Interviewer: The target is a bacterial Rieske domain-containing protein: MTDQIRWVEAATLDELWQGEILDVELEGEPVLLVHLLDGAIRAYQGICPHQEVLLADGKWDEETNVLLCGGHHWEFDLTSGSGINPSGCRLYRYPVRTDGAAVRVGLPQDGERHYNRCPGT

The starting binder is a nanobody: EVQLVESGGGVVQPGGSLRLSCAASGSSFSLLNMYWYRQAAGIERELIATITSSGVAYYVDSVKGRFTISRDNSENTMYLQMNSLRAEDTGLYYCAARARRGRDREPYWGQGTLVTVSS

Where do they meet?

Designer: All structures and binding outcomes here are computed, not measured. Numbering runs sequentially along each chain. The site spans target Asp14 to Asp23, Leu37, and parts of Ala56 to Glu63. Binder Tyr35, Ala96, Arg98, Pro107 and Trp109 surround target Trp17. CDR2 lies over target Leu37, while CDR3 arginines reach acidic side chains and backbone.

Interviewer: What happens with G102N and R103Y in CDR3?

Designer: They bring a large predicted loss, so the start remains the parent sequence. Binder Arg103 forms a salt bridge with target Asp23. Tyrosine hydrogen-bonds there and lies against target Val24 and Glu25, but cannot pair charges. Binder Asn102 lacks even glycine's faint contacts. The pose shifts and CDR1 loses its bonds to the target backbone, though neither mutation can be blamed alone.

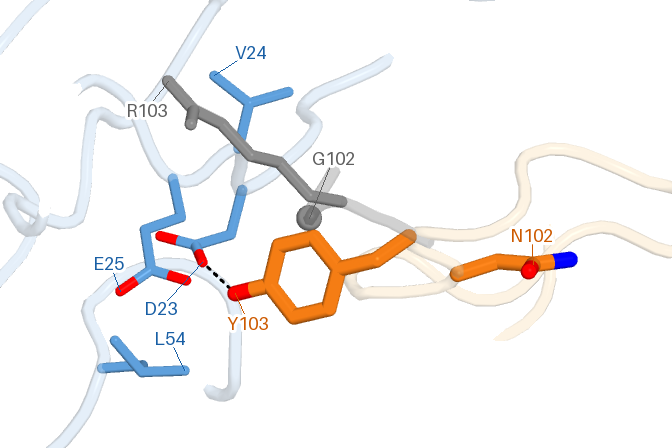
R103Y and G102N near target Asp23, Val24 and Glu25, with the old binder laid onto the new pose, old side chains gray, new ones orange and target residues blue. These views use one predicted model apiece and draw its polar contacts as dashes; a bond that most other predictions lack is treated as absent in the text.

Interviewer: And Y35L in CDR1?

Designer: The calculation strongly disfavors it. Binder Tyr35 rests against target Trp17 and hydrogen-bonds to the backbone of target Gln18. Leucine has neither ring nor hydroxyl, which may explain why this candidate cannot be placed reliably.

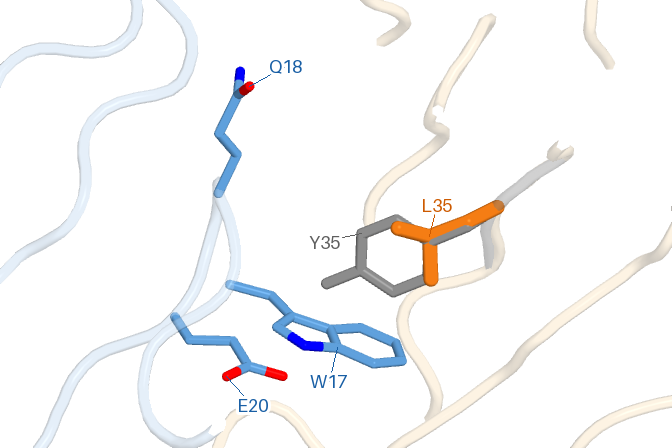
Y35L laid onto the earlier pose, beside target Trp17, Gln18 and Glu20.

Interviewer: How about S30G with R101S?

Designer: The pair is predicted to be neutral and is not kept. Binder position 30, in CDR1, makes no lasting contact either way. In CDR3, serine trades arginine's hydrogen bonds to the backbone of target Ala56 and Gly58 for contact with target Ile21, perhaps an even exchange.

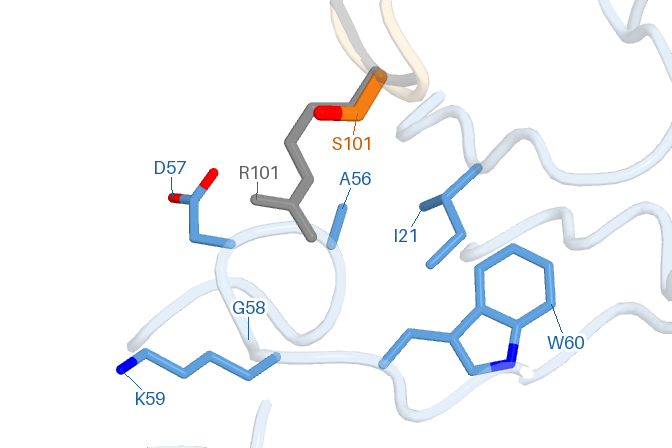
R101S near target Ile21, Ala56 and Gly58.

Interviewer: What do R100I and R103P do?

Designer: They give a predicted gain, and this candidate becomes the parent sequence. The contacts do not explain it. Binder Arg100 had a salt bridge to target Glu62 and bonds to the backbone of target Ile21 and Trp60, while binder Arg103 paired with target Asp23. Neither replacement holds a contact, and binder Arg101 loses its hydrogen bonds too. Proline may restrain the loop, but its contribution is not isolated.

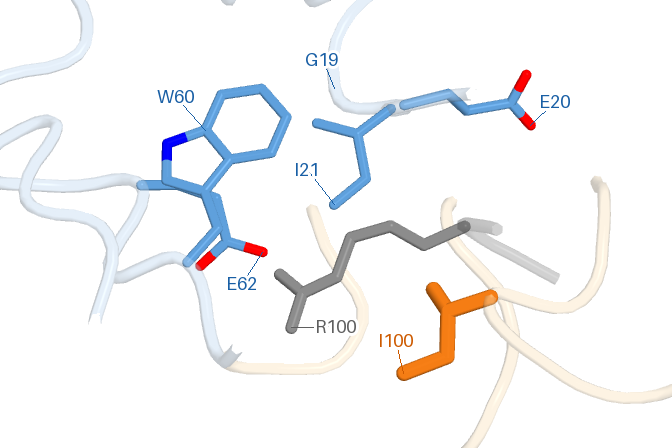
R100I near target Ile21, Trp60 and Glu62.

Interviewer: What about I100P at that same position?

Designer: It is predicted to boost binding and is carried forward. Where isoleucine made no stable contact, binder Pro100 sits against target Glu20 and restores the main-chain hydrogen bond with target Ile21. Binder Arg101 also meets that isoleucine and regains its bonds to target Ala56 and Gly58. Proline's ring restricts backbone rotation, so it plausibly holds CDR3 in a shape that fits the target strand.

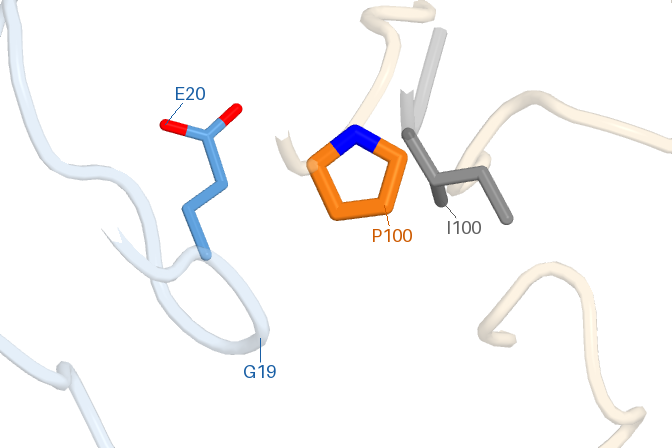
I100P beside target Gly19 and Glu20.

Interviewer: In CDR2, how do T50L and Y58S fare?

Designer: This candidate is more likely to bind, by the model, and becomes the parent sequence. Binder Leu50 settles against target Gln18, which threonine only grazed, although binder Leu47 loses its contact there. Binder Tyr58 lay against target Leu37 and Asp38; the smaller serine stays against that leucine and hydrogen-bonds to its backbone. Either mutation, or both, could supply the benefit.

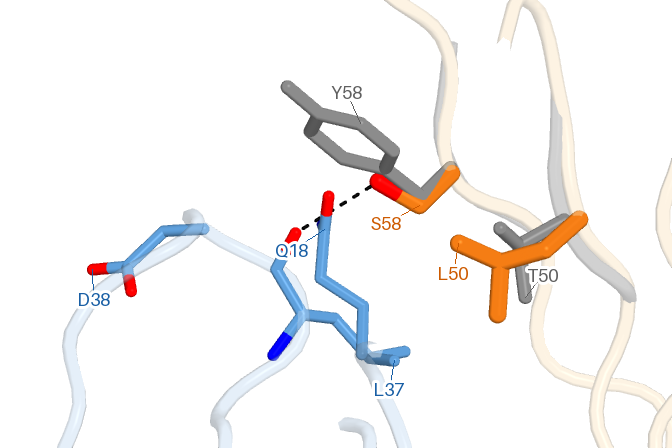
Y58S and T50L near target Gln18, Leu37 and Asp38.

Interviewer: And Y35R with S58T?

Designer: The predicted loss is large. Binder Arg35 still lies on target Trp17 but drops the bond to target Gln18, and binder Thr58 loses serine's bond to target Leu37. Binder Asn33 also leaves the backbone of target Gly19. New hydrogen bonds to target Glu20 and Glu62 apparently do not compensate.

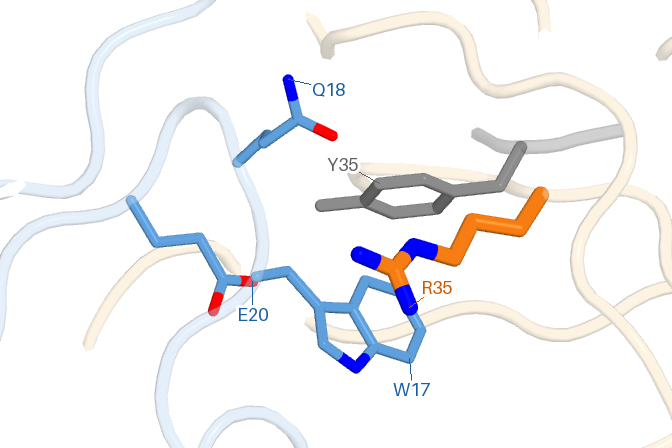
Y35R beside target Trp17, Gln18 and Glu20.

Interviewer: What of Y35F together with A97P?

Designer: They are predicted to be highly deleterious. The pose moves, and binder Phe35 lies against target Glu20 instead of Trp17, with no hydroxyl to bond to target Gln18. Binder Pro97 loses alanine's slight contact with target Trp17. A ring alone may be insufficient, though the proline could also distort the base of CDR3.

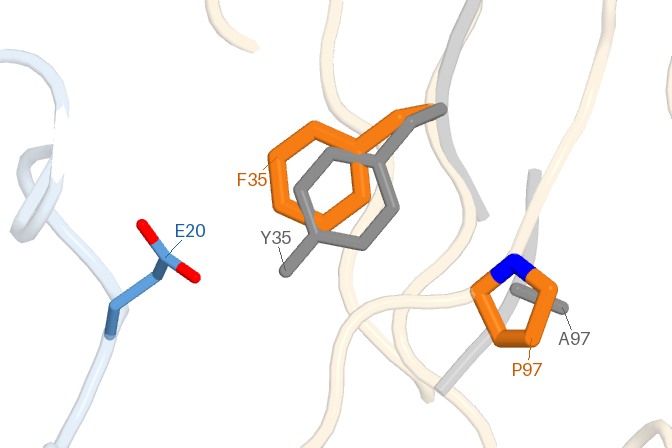
Y35F and A97P near target Glu20, with the old binder laid onto the new pose.

Interviewer: How does N33T compare?

Designer: It is predicted to diminish binding sharply. In CDR1, Asn33 hydrogen-bonds to the backbone of target Gly19, whereas threonine only brushes target Glu62. Binder Val56 and Pro100 lose contacts as well. The shorter, branched side chain probably cannot reach where the amide does.

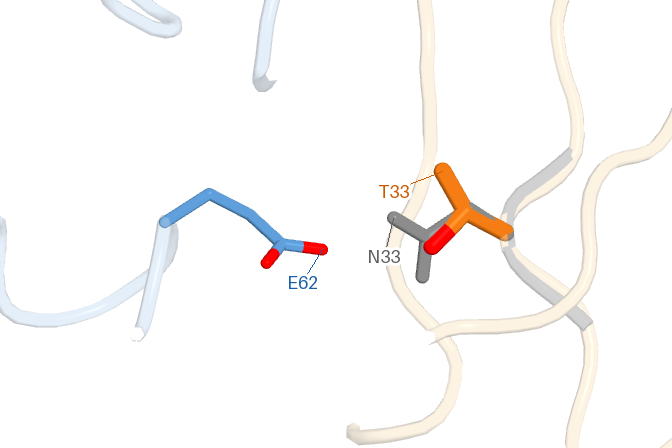
N33T near target Glu62, with the old binder laid onto the new pose.

Interviewer: What follows from A96I and R101Y in CDR3?

Designer: By the model, this candidate is far less likely to bind. Binder Tyr101 loses arginine's backbone bonds and only skims target Ile21. Binder Ile96 still touches target Trp17, but framework Trp109 no longer does. Crowding there, the missing bonds, or both may be responsible.

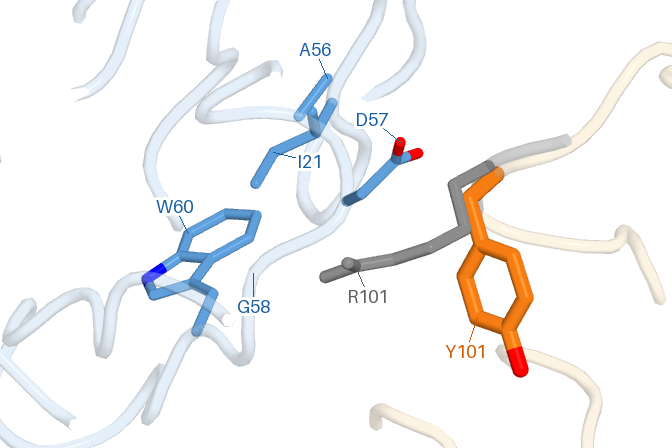
R101Y near target Ile21, Ala56 and Gly58.

Interviewer: And Y35R paired with R98Q?

Designer: That is heavily disfavored by the calculation, with no dependable pose. In the parent sequence, both binder residues flank target Trp17, and binder Arg98 also bonds to the backbone of target Asp14 and forms a salt bridge with target Glu20. Neutral glutamine cannot form that bridge, so the pair likely removes several supports together.

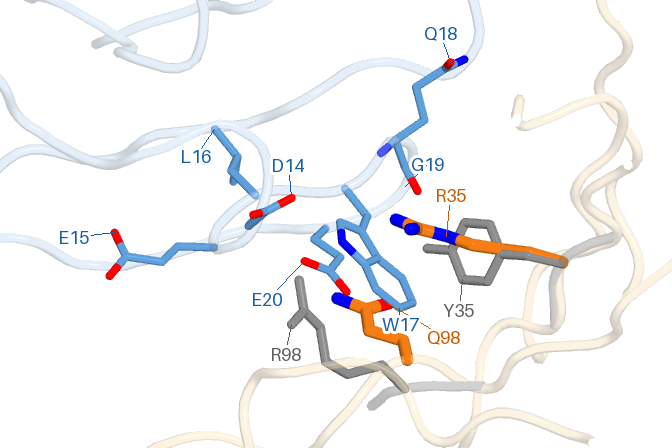
Y35R and R98Q laid onto the earlier pose, near target Asp14, Trp17, Gln18 and Glu20.

Interviewer: What about L50T with R101S?

Designer: The result is a predicted loss. Binder Thr50 hardly reaches target Gln18, and binder Ser101 gives up the bonds to target Ala56 and Gly58. Binder Ser58 also loses its bond to target Leu37. R101S belonged to a neutral pair earlier, so its cost, if any, may depend on the surrounding sequence.

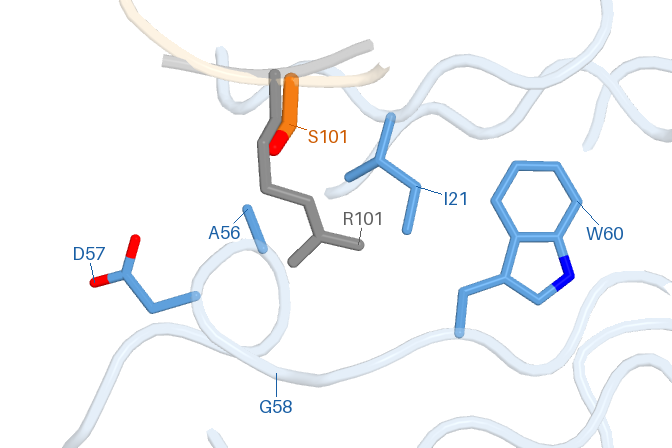
R101S beside target Ile21, Ala56 and Gly58.

Interviewer: How do T52N and R105N turn out?

Designer: They are predicted to be very deleterious, and the binder's placement becomes uncertain. In CDR2, Thr52 had fitted against target Leu37 and Glu62. In CDR3, Arg105 had bonded to the backbone of target Glu15, touched target Leu22 and paired with target Glu20. Asparagine offers neither threonine's methyl group nor arginine's reach and charge; either absence could matter.

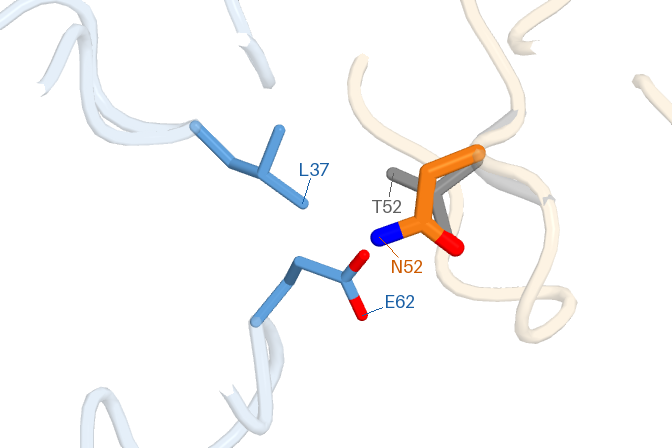
T52N laid onto the earlier pose, near target Leu37 and Glu62.

Interviewer: And Y35T alone?

Designer: It produces a large predicted loss. Binder Thr35 keeps contact with target Trp17 but not the bond to target Gln18, and binder Asn33 switches from target Gly19 to Glu20. No replacement tried at binder position 35 shows tyrosine's backbone bond, suggesting that the site needs a hydroxyl held at the end of a ring.

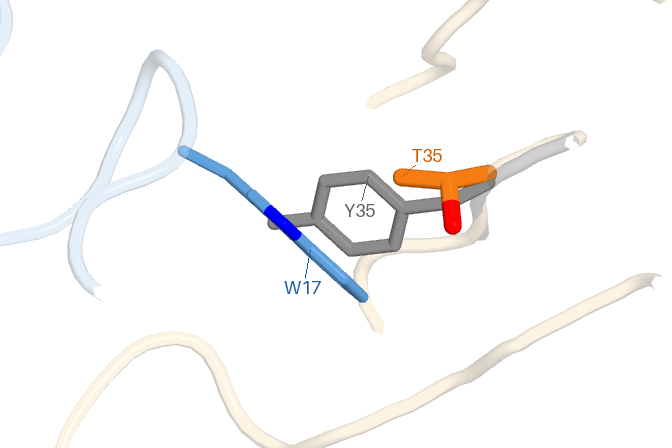
Y35T beside target Trp17, with the old binder laid onto the new pose.

Interviewer: What does L50T do alongside A99R?

Designer: Predicted binding is essentially unchanged, so the parent sequence stays. Here binder Thr50 hydrogen-bonds to target Gln18, as does binder Ser58, and binder Leu47 touches it again. These contacts may substitute for leucine's packing. Binder position 99 only grazes target Glu20 with either side chain.

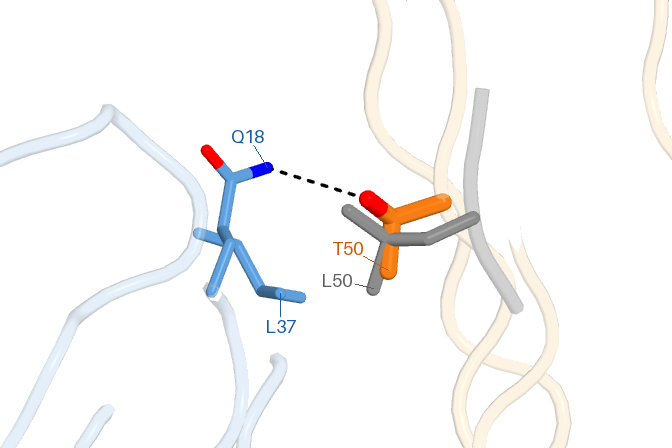
L50T near target Gln18 and Leu37.

Interviewer: What is the effect of P107F?

Designer: The model makes it much less likely to bind and finds no trustworthy pose. Binder Pro107, in CDR3, nestles against target Trp17. Phenylalanine may be too bulky for that space, and it also releases proline's backbone constraint.

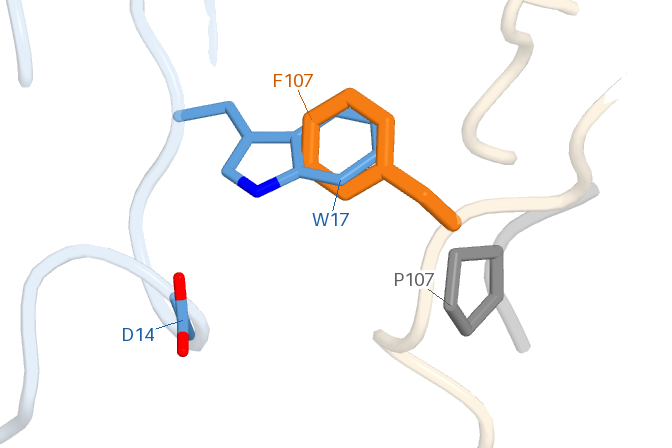
P107F laid onto the earlier pose, beside target Asp14 and Trp17.

Interviewer: And P100Y?

Designer: It is disfavored by the calculation. Binder Tyr100 retains the contact with target Glu20 and the main-chain bond with target Ile21, and even adds packing there, while binder Arg101 gains contacts with target Asp57. The contacts leave the loss unexplained, but greater loop flexibility is a possible cause.

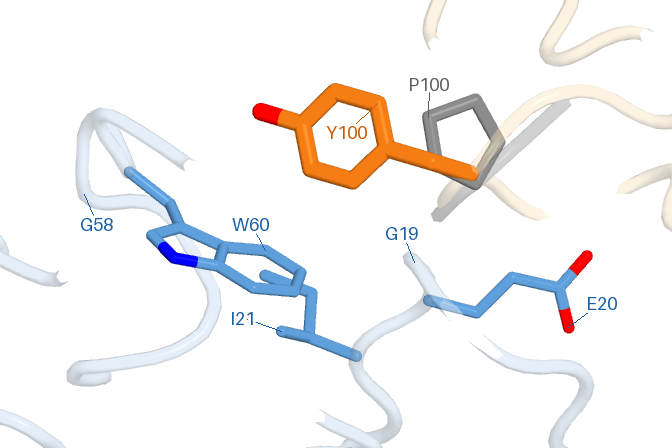
P100Y near target Glu20, Ile21 and Trp60.

Interviewer: How about P100R with R101S?

Designer: Together they are predicted to diminish binding. Binder Arg100 keeps proline's contacts and adds target Trp60 and a salt bridge to target Glu62. Binder Ser101 still touches target Ile21 but loses the bonds to target Ala56 and Gly58. Losing those bonds, proline's rigidity, or both may outweigh the new charge pair.

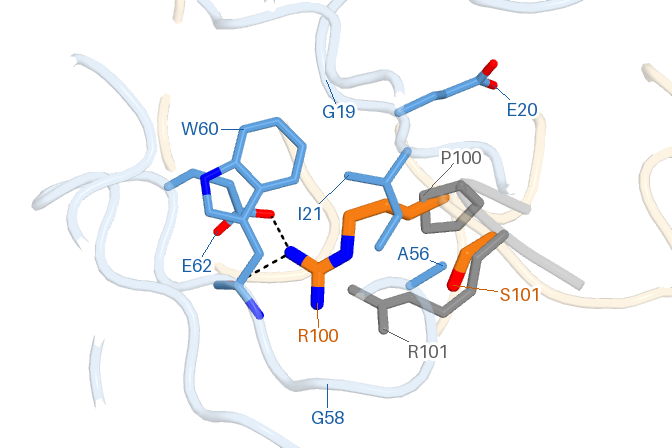
P100R and R101S near target Ile21, Ala56, Gly58, Trp60 and Glu62.

Interviewer: Which candidate is best overall?

Designer: The one carrying T50L, Y58S, R100P and R103P, a large predicted gain over the start with a confidently modelled interface: EVQLVESGGGVVQPGGSLRLSCAASGSSFSLLNMYWYRQAAGIERELIALITSSGVASYVDSVKGRFTISRDNSENTMYLQMNSLRAEDTGLYYCAARAPRGPDREPYWGQGTLVTVSS

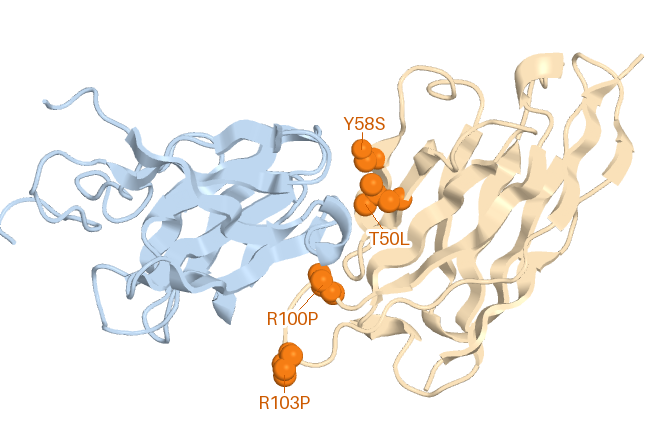
The final complex, with the target pale blue, the binder pale orange and side chains that differ from the start as orange spheres.

Interviewer: What does this target want from a binder?

Designer: The predictions favor a close fit around target Trp17, made by binder Tyr35, a small Ala96, Arg98, Pro107 and Trp109. They favor hydrogen bonds to the target backbone from binder Asn33, Tyr35, Ser58 and Arg101, and positive charge from binder Arg98 and Arg105 beside target Glu20. Compact binder residues at 52, 56 and 58 suit the surface around target Leu37, while binder position 50 can meet target Gln18 through leucine or, in some settings, threonine. In CDR3, proline is preferred at 100; the evidence for proline at 103, like that for several other positions, comes only from paired mutations.

The predictions argue against replacing binder Tyr35 or Asn33, adding bulk around target Trp17, or giving up binder Pro100 simply to make more contacts.